# Mutating a minibinder against V-type ATP synthase subunit D

The target is V-type ATP synthase subunit D from the Terrabacteria group.

Target sequence: MSTSQINPTRMELQRLREKLATTTRGHKLLKDKQDELIHEFIPLLPEYRALREKVESALHATLSRYQFACVKMSKEAINDHINDSVTKHELRAKFDRVMGVVIPKLEAKAEVQDINYDLLTTTSAFDDLIRAIQDLFALLIELANLESTIKILVAEIEKSKRRVNAIENIVIKEIEEQIRIIRMKLTDLERSNTIRMMKSKEIIIEKKLNENK

Starting binder: MRELTLEERAERIERAVREAAEEAVERGEPVTWSGAQRAARRANPDDALVSLLGNAIFFSELFVNDPEFRRR

Computed backbone of the complex, before any changes:
Amino acid sequence: MSTSQINPTRMELQRLREKLATTTRGHKLLKDKQDELIHEFIPLLPEYRALREKVESALHATLSRYQFACVKMSKEAINDHINDSVTKHELRAKFDRVMGVVIPKLEAKAEVQDINYDLLTTTSAFDDLIRAIQDLFALLIELANLESTIKILVAEIEKSKRRVNAIENIVIKEIEEQIRIIRMKLTDLERSNTIRMMKSKEIIIEKKLNENK
Amino acid sequence: MRELTLEERAERIERAVREAAEEAVERGEPVTWSGAQRAARRANPDDALVSLLGNAIFFSELFVNDPEFRRR
Repeated sequence: MSTSQINPTRMELQRLREKLATTTRGHKLLKDKQDELIHEFIPLLPEYRALREKVESALHATLSRYQFACVKMSKEAINDHINDSVTKHELRAKFDRVMGVVIPKLEAKAEVQDINYDLLTTTSAFDDLIRAIQDLFALLIELANLESTIKILVAEIEKSKRRVNAIENIVIKEIEEQIRIIRMKLTDLERSNTIRMMKSKEIIIEKKLNENK
Repeated sequence: MRELTLEERAERIERAVREAAEEAVERGEPVTWSGAQRAARRANPDDALVSLLGNAIFFSELFVNDPEFRRR
């Protein structure tokens, strides 16, 4: 039977093995979180690109509507009517979670649009302009939310990458080296014990041979 | 008095929107769209569309980039 005994060196080996197991589980959890964050992040890039195209298109439409309105109305009239006709929006922050990461989002709660300007005294060009502005505003809010989500996820991925790298390349390596060293010392001790046992058997055998003579 | 370039107008609007937000935070009041819009209009009274679009851009950037303003 192996001389399994409690001593500081054997206790230290067990402590290091438990530390390695705990550290390895933590590493895997962080690595899994990193992989999941990347999986959530990657589809957002084409979505962002598409949304920017929508915003650019809406901006072009708004500028075209503005130019057309300026043919029908003075710039001063447009300014006055924009002030009278702007839909009041409440912007509220709400918070979503992605893999435990809290992401703030702007939510526009649309109140019933109050159309108080006299439709008989304004042109249809102005109505088209107001609708274009409302469309553009909604898209800008969506873009801000998507940019916020992307920035937060990138920061969390980078944080996770640094932690994973430190654990993988430094902490685990150090524990494994400490285990290797202690195992080598225990092996040397077992080799020495085996030699002492063989010498003890030689002495016993010599005693038995002398007794039979 | 020469007419301002779009870039000069944007700089005025950005500064006004940021200052309005900072004043609201200092007073312990919510940072609001309407407050920022009033500031943008004062900074660029000549063109309601540019003031509106500038505020939309810069107010959204404050929300995205500054957690202090998001709490409101």

Every structure and binding effect described here is a computed prediction rather than a measurement.

## Helix 3 and the C-terminal loop

The first mutant carries A48Q and L52M in binder helix 3. The starting design has no reliable pose, so neither original residue has known partners. A48Q/L52M vs. the starting design: predicted weaker. The mutant's pose is also uncertain, leaving no contacts to interpret.

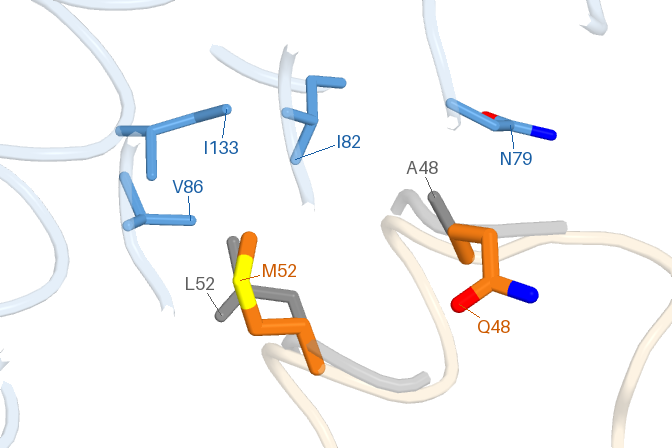
A48Q and L52M with target N79, I82, V86 and I133; close-ups show old side chains gray, new ones orange and target residues blue. Each close-up shows one of several predicted models, with close polar atoms joined by dashes; the description keeps to bonds found in a majority of the models.

S60T in helix 3 and R70F in the C-terminal loop again replace residues without assignable contacts. Computed scoring places the pair far above the starting design, making it the running best. T60 packs against target L140 and A144. F70 lies against target L91, R92, A93 and L106, and forms a backbone-to-backbone hydrogen bond with A93. Both mutations add nonpolar surface at largely nonpolar sites, a plausible reason, though their contributions cannot be separated.

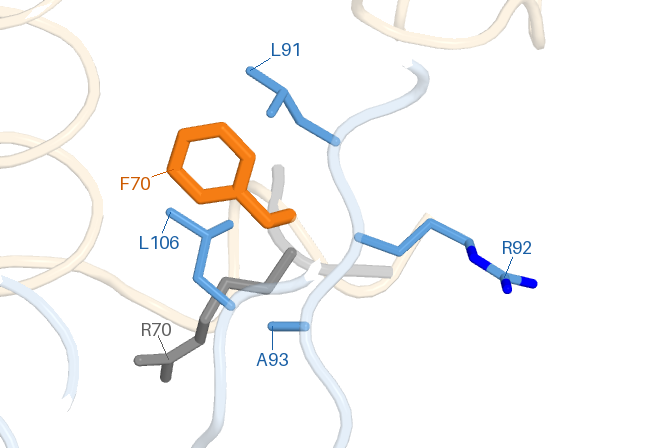
R70F with target L91, R92, A93 and L106, the old binder superposed on the new pose.

L49F and A56S alter helix 3, where L49 touches target Y66 and A56 touches target F137. On evaluation, this binder is predicted to bind far more weakly than the running best. F49 reaches target T62, L63, Y66 and I133, and S56 stays on F137, but binder P30, V31 and T32 lose contacts with target H89–L91. The larger ring may displace the binder, or the hydroxyl may suit F137 poorly.

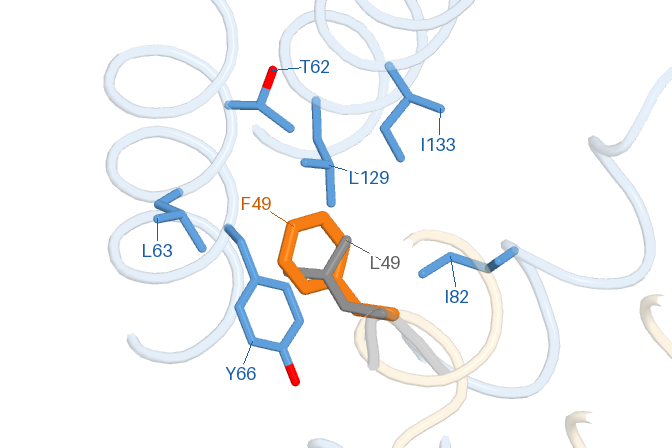
L49F with target T62, L63, Y66, I82, L129 and I133.

L52M now comes alone, replacing a leucine that rests on target I133 and F137. L52M vs. the running best: predicted equivalent, and not kept. Methionine retains I133 but loses F137, suggesting that this contact is dispensable.

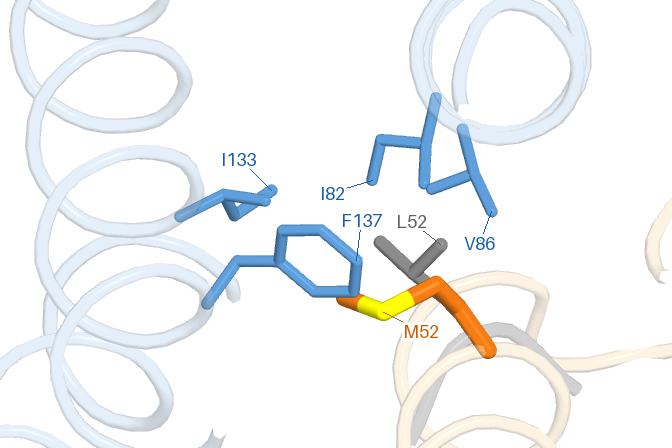
L52M with target I82, V86, I133 and F137.

## Around target N83 and the strands

R41A shortens a helix 2 arginine that packs against target N83. Scoring of R41A places its predicted binding above the running best, and it is carried forward. Alanine only grazes N83. With no new contact to explain the gain, possible reasons are alanine's helix preference and the removal of a long, charged side chain from the interface.

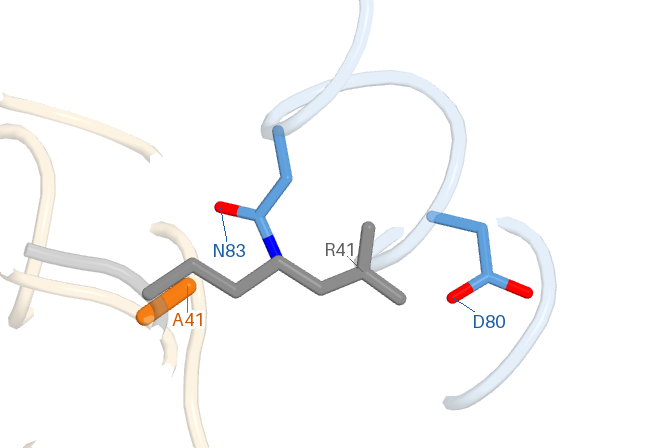
R41A with target D80 and N83.

E3P changes an N-terminal residue with no persistent target contact, while L52H replaces the leucine on target I133 and F137. This binder is expected to bind about as strongly as the running best, which stays. P3 finds no partner. H52 instead meets target I82 and V86 and hydrogen-bonds to N83. Binder Q37 loses its own bond to N83, and P30 and V31 lose target E90 and L91, so gains and losses may cancel.

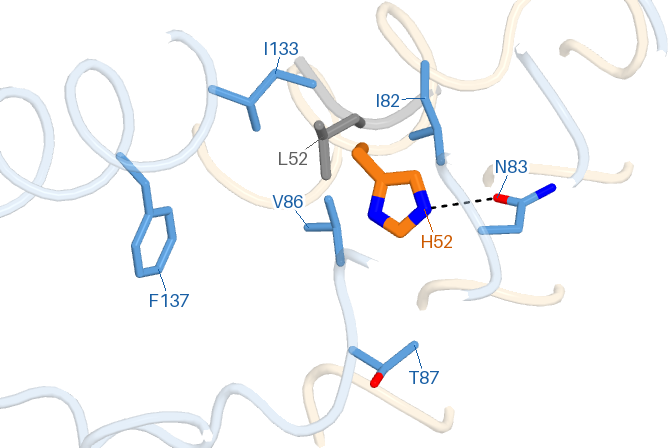
L52H with target I82, N83, V86, T87, I133 and F137.

F59Y adds a hydroxyl to a helix 3 ring that sits against target L91. F59Y vs. the running best: predicted weaker. Tyrosine still packs on L91 but gains no hydrogen bond to the target, so its hydroxyl may shed water without compensation.

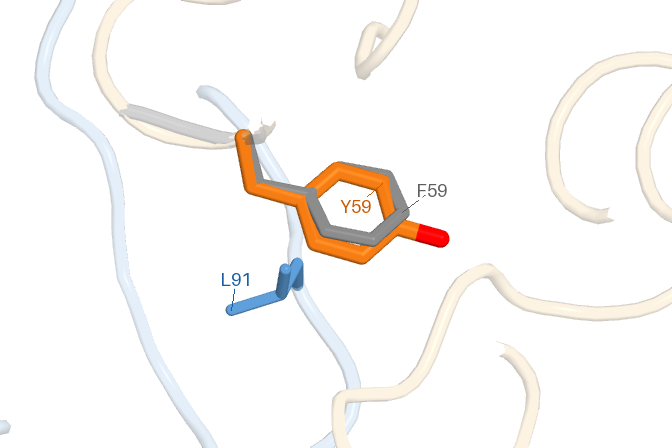
F59Y with target L91.

A41L enlarges the alanine grazing target N83, and P67A replaces a loop proline lying on target F95 and P104. Computed scoring puts the pair below the running best. L41 only brushes target N79 and N83, A67 keeps the proline's partners, and binder Q37 loses its bond to N83. Either bulk at position 41 or a more flexible loop could be responsible.

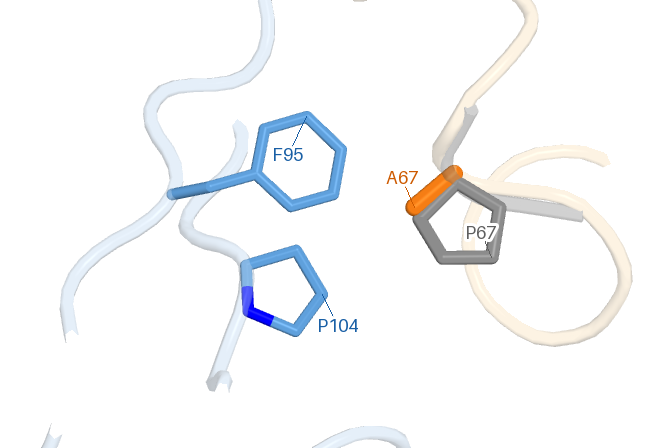
P67A with target F95 and P104.

A48R and E68Q come next. Binder A48 packs on target N79 and I82, with its backbone hydrogen-bonded to N79, while E68 touches target F95. The evaluation predicts binding about as strong as the running best, and neither is kept. R48 preserves alanine's contacts and adds N83, and binder D47 gains a salt bridge to target K75. Losses may offset this: Q68 leaves F95, and binder P30, V31 and S34 lose contacts with target E90, L91 and K88.

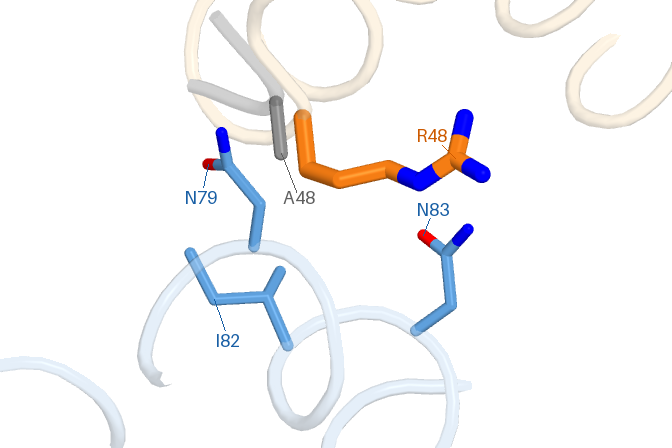
A48R with target N79, I82 and N83.

L53T and R71K replace a helix 3 leucine on target L59 and a loop arginine on target F95. L53T/R71K vs. the running best: predicted far weaker. K71 still meets F95, but T53 makes only glancing contact with target L59 and L136, and the same P30, V31 and S34 contacts disappear. A short, polar threonine probably fits these leucines poorly, although the lysine may share the cost.

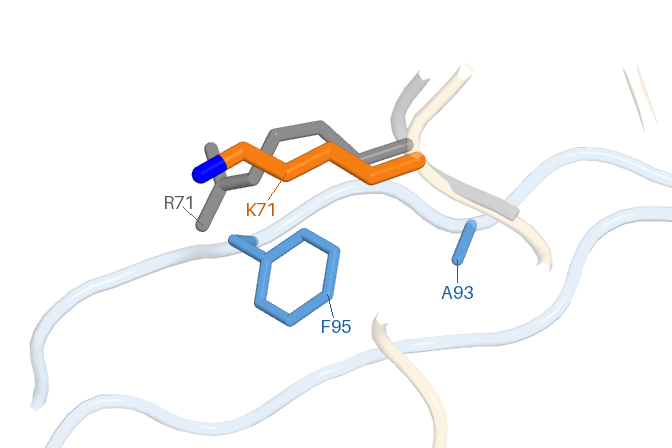
R71K with target A93 and F95.

## Position 52 and its surroundings

E14R reverses a helix 1 charge with no lasting target contact, and L52H again replaces the leucine on target I133 and F137. Scoring places the pair level with the running best in predicted binding, so it is set aside. R14 gains no partner. H52 repeats its switch to target I82, V86 and N83, with the same losses at binder P30, V31 and Q37, again suggesting an even trade.

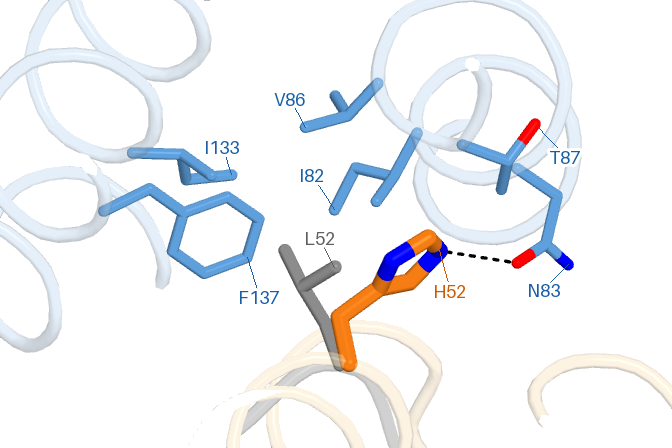
L52H, from the E14R/L52H mutant, with target I82, N83, V86, T87, I133 and F137.

L52H is next paired with G54L. Binder L52 contacts target I133 and F137, whereas G54, also in helix 3, has no steady partner. This binder is predicted to bind more strongly than the running best, and both mutations are carried forward. H52 makes its familiar contacts, and binder S34 gains a hydrogen bond to target E90 while losing K88. Binder P30 and V31 again lose their contacts. L54 has no steady target contact, but replacing glycine may stabilize the helix. The earlier level results with H52 hint at a role for L54, though it is never tested alone.

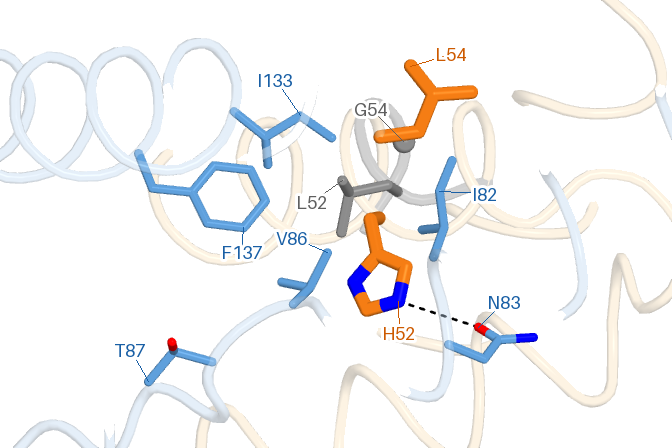
L52H and G54L with target I82, N83, V86, T87, I133 and F137.

A48S and F70Y each add a hydroxyl, to the alanine on target N79 and I82 and to the ring now resting on target A93. A48S/F70Y vs. the running best: predicted far weaker. S48 adds hydrogen bonds to N79 and N83, and binder P67 gains target P104, but Y70 only skims target A93, F95 and L106. Looser ring packing may outweigh the new bonds, or burying serine may itself be costly.

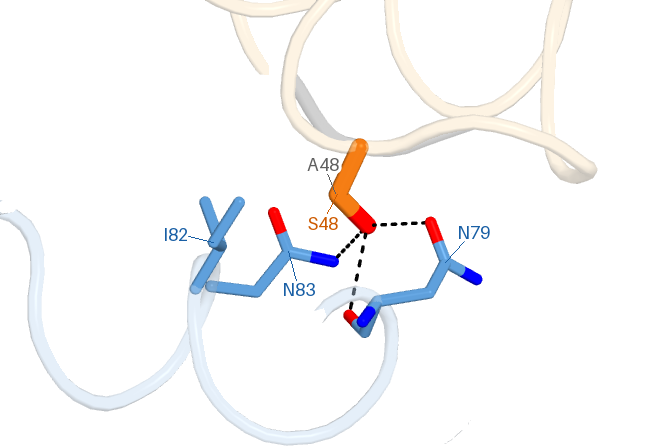
A48S with target N79, I82 and N83.

## Helices 2 and 3 along the target

Q37L replaces a helix 2 glutamine that has no steady target contact in the running best. Computed scoring places Q37L far below the running best. Leucine makes no steady contact either, yet the pose shifts. Binder W33 leaves target H89, L91 and F137 for V55, binder I13 meets target L63, and binder R9 approaches the like-charged target K75. The exposed leucine may favor a poorer arrangement, but its own contacts do not explain why.

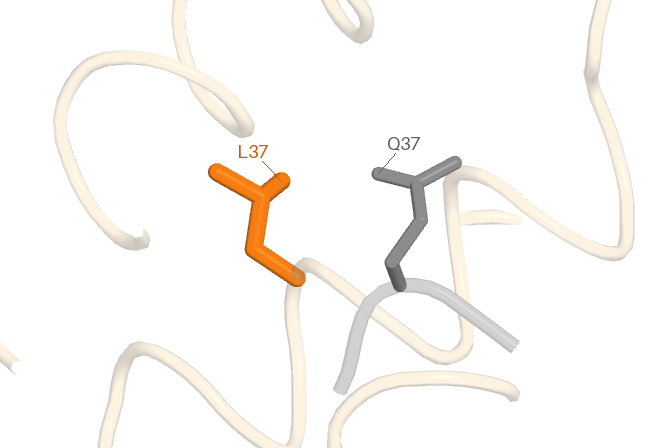
Q37L, the old binder superposed on the new pose, with no target residue close enough to draw.

L53I changes the branching of a leucine that now lightly touches target L59, T62, L63, L136 and F137. This binder is expected to bind about as strongly as the running best and is not kept. Isoleucine packs more firmly on L59 and L136 but loses the other light contacts. Similar size and hydrophobicity probably make the two interchangeable.

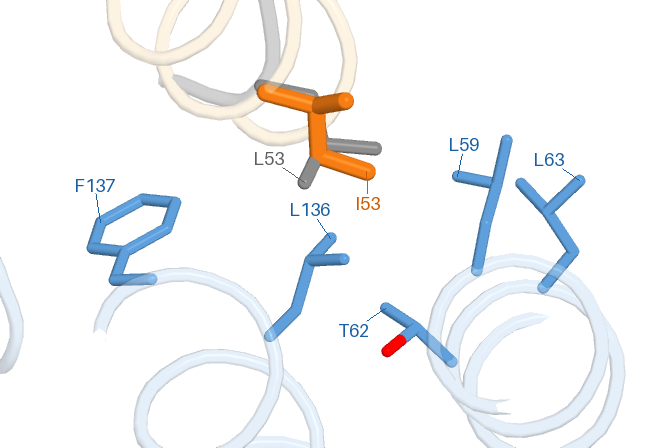
L53I with target L59, T62, L63, L136 and F137.

H52V replaces the histidine at target I82, N83 and V86, while V64Y enlarges the valine on target A144, E147 and S148. H52V/V64Y vs. the running best: predicted weaker. V52 keeps only V86. Y64 hydrogen-bonds to A144 and N145 but loses E147. Binder W33 and Q37 gain contacts around target N83 and V86, while A56 loses target F137 and N65 loses its bond to target K151. The tyrosine may nudge helix 3 out of place, or the histidine may be missed.

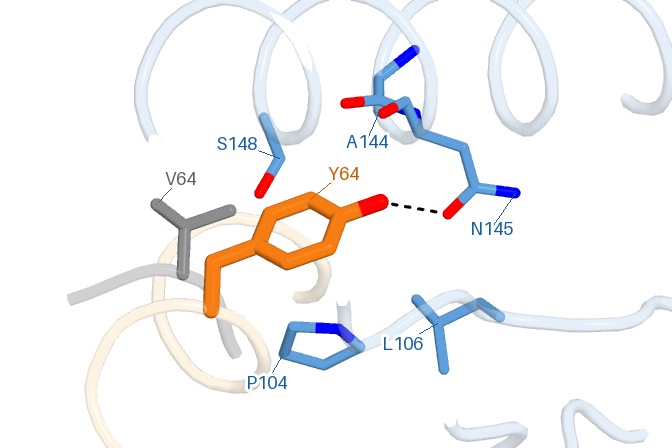
V64Y with target P104, L106, A144, N145 and S148, the old binder superposed on the new pose.

S34R replaces a helix 2 serine that hydrogen-bonds to target E90 through both backbone and side chain. Scoring places S34R level with the running best in predicted binding, and serine stays. Arginine keeps the backbone bond without forming a salt bridge, and binder W33 loses target H89. The serine hydroxyl therefore seems dispensable.

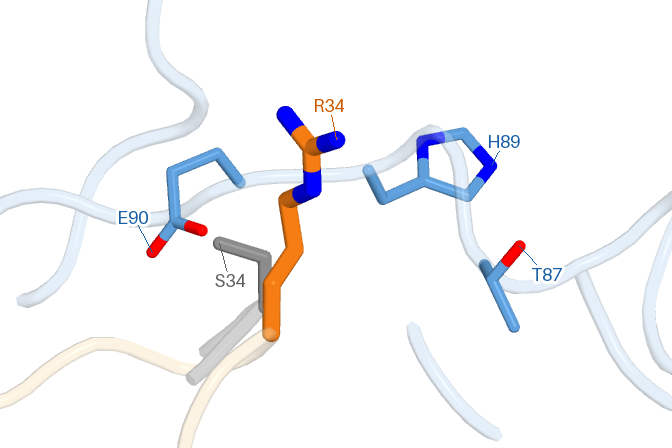
S34R with target T87, H89 and E90.

## The interface as a whole

The best design carries R41A, L52H, G54L, S60T and R70F. It has a confidently modelled interface and is predicted to bind far more strongly than the start.

Final binder: MRELTLEERAERIERAVREAAEEAVERGEPVTWSGAQRAAARANPDDALVSHLLNAIFFTELFVNDPEFFRR

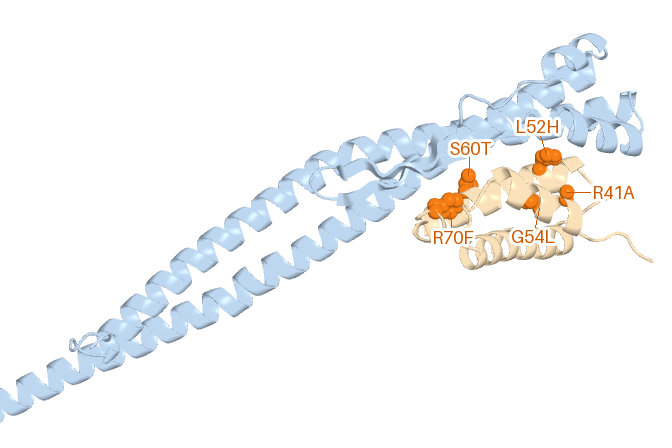
The final complex, with target pale blue, binder pale orange and side chains that differ from the start as orange spheres.

The predictions favor a mostly nonpolar helix 3 face: binder L49 on target Y66, I82 and I133, A56 on F137, I57 on L140, and T60 and V64 around A144. Position 53 accepts leucine or isoleucine. Aromatic binder residues cover the target strands, with W33 at L91, F63 at P104–L106 and F70 at A93, while R71 rests on F95. Hydrogen bonds link the backbones of binder S34 and A48 to target E90 and N79, and binder H52 and N65 to target N83 and K151. Positions 34 and 52 tolerate some variety.

The predictions also favor a small residue at binder position 41 and, tentatively, a helix former at 54. They argue against F59Y and Q37L. From paired mutations only, they also caution against extra bulk at 49 or 64 and hydroxyls at 53, 56 or 70. On this target, added hydrogen bonds do not reliably improve predicted binding when nonpolar packing loosens.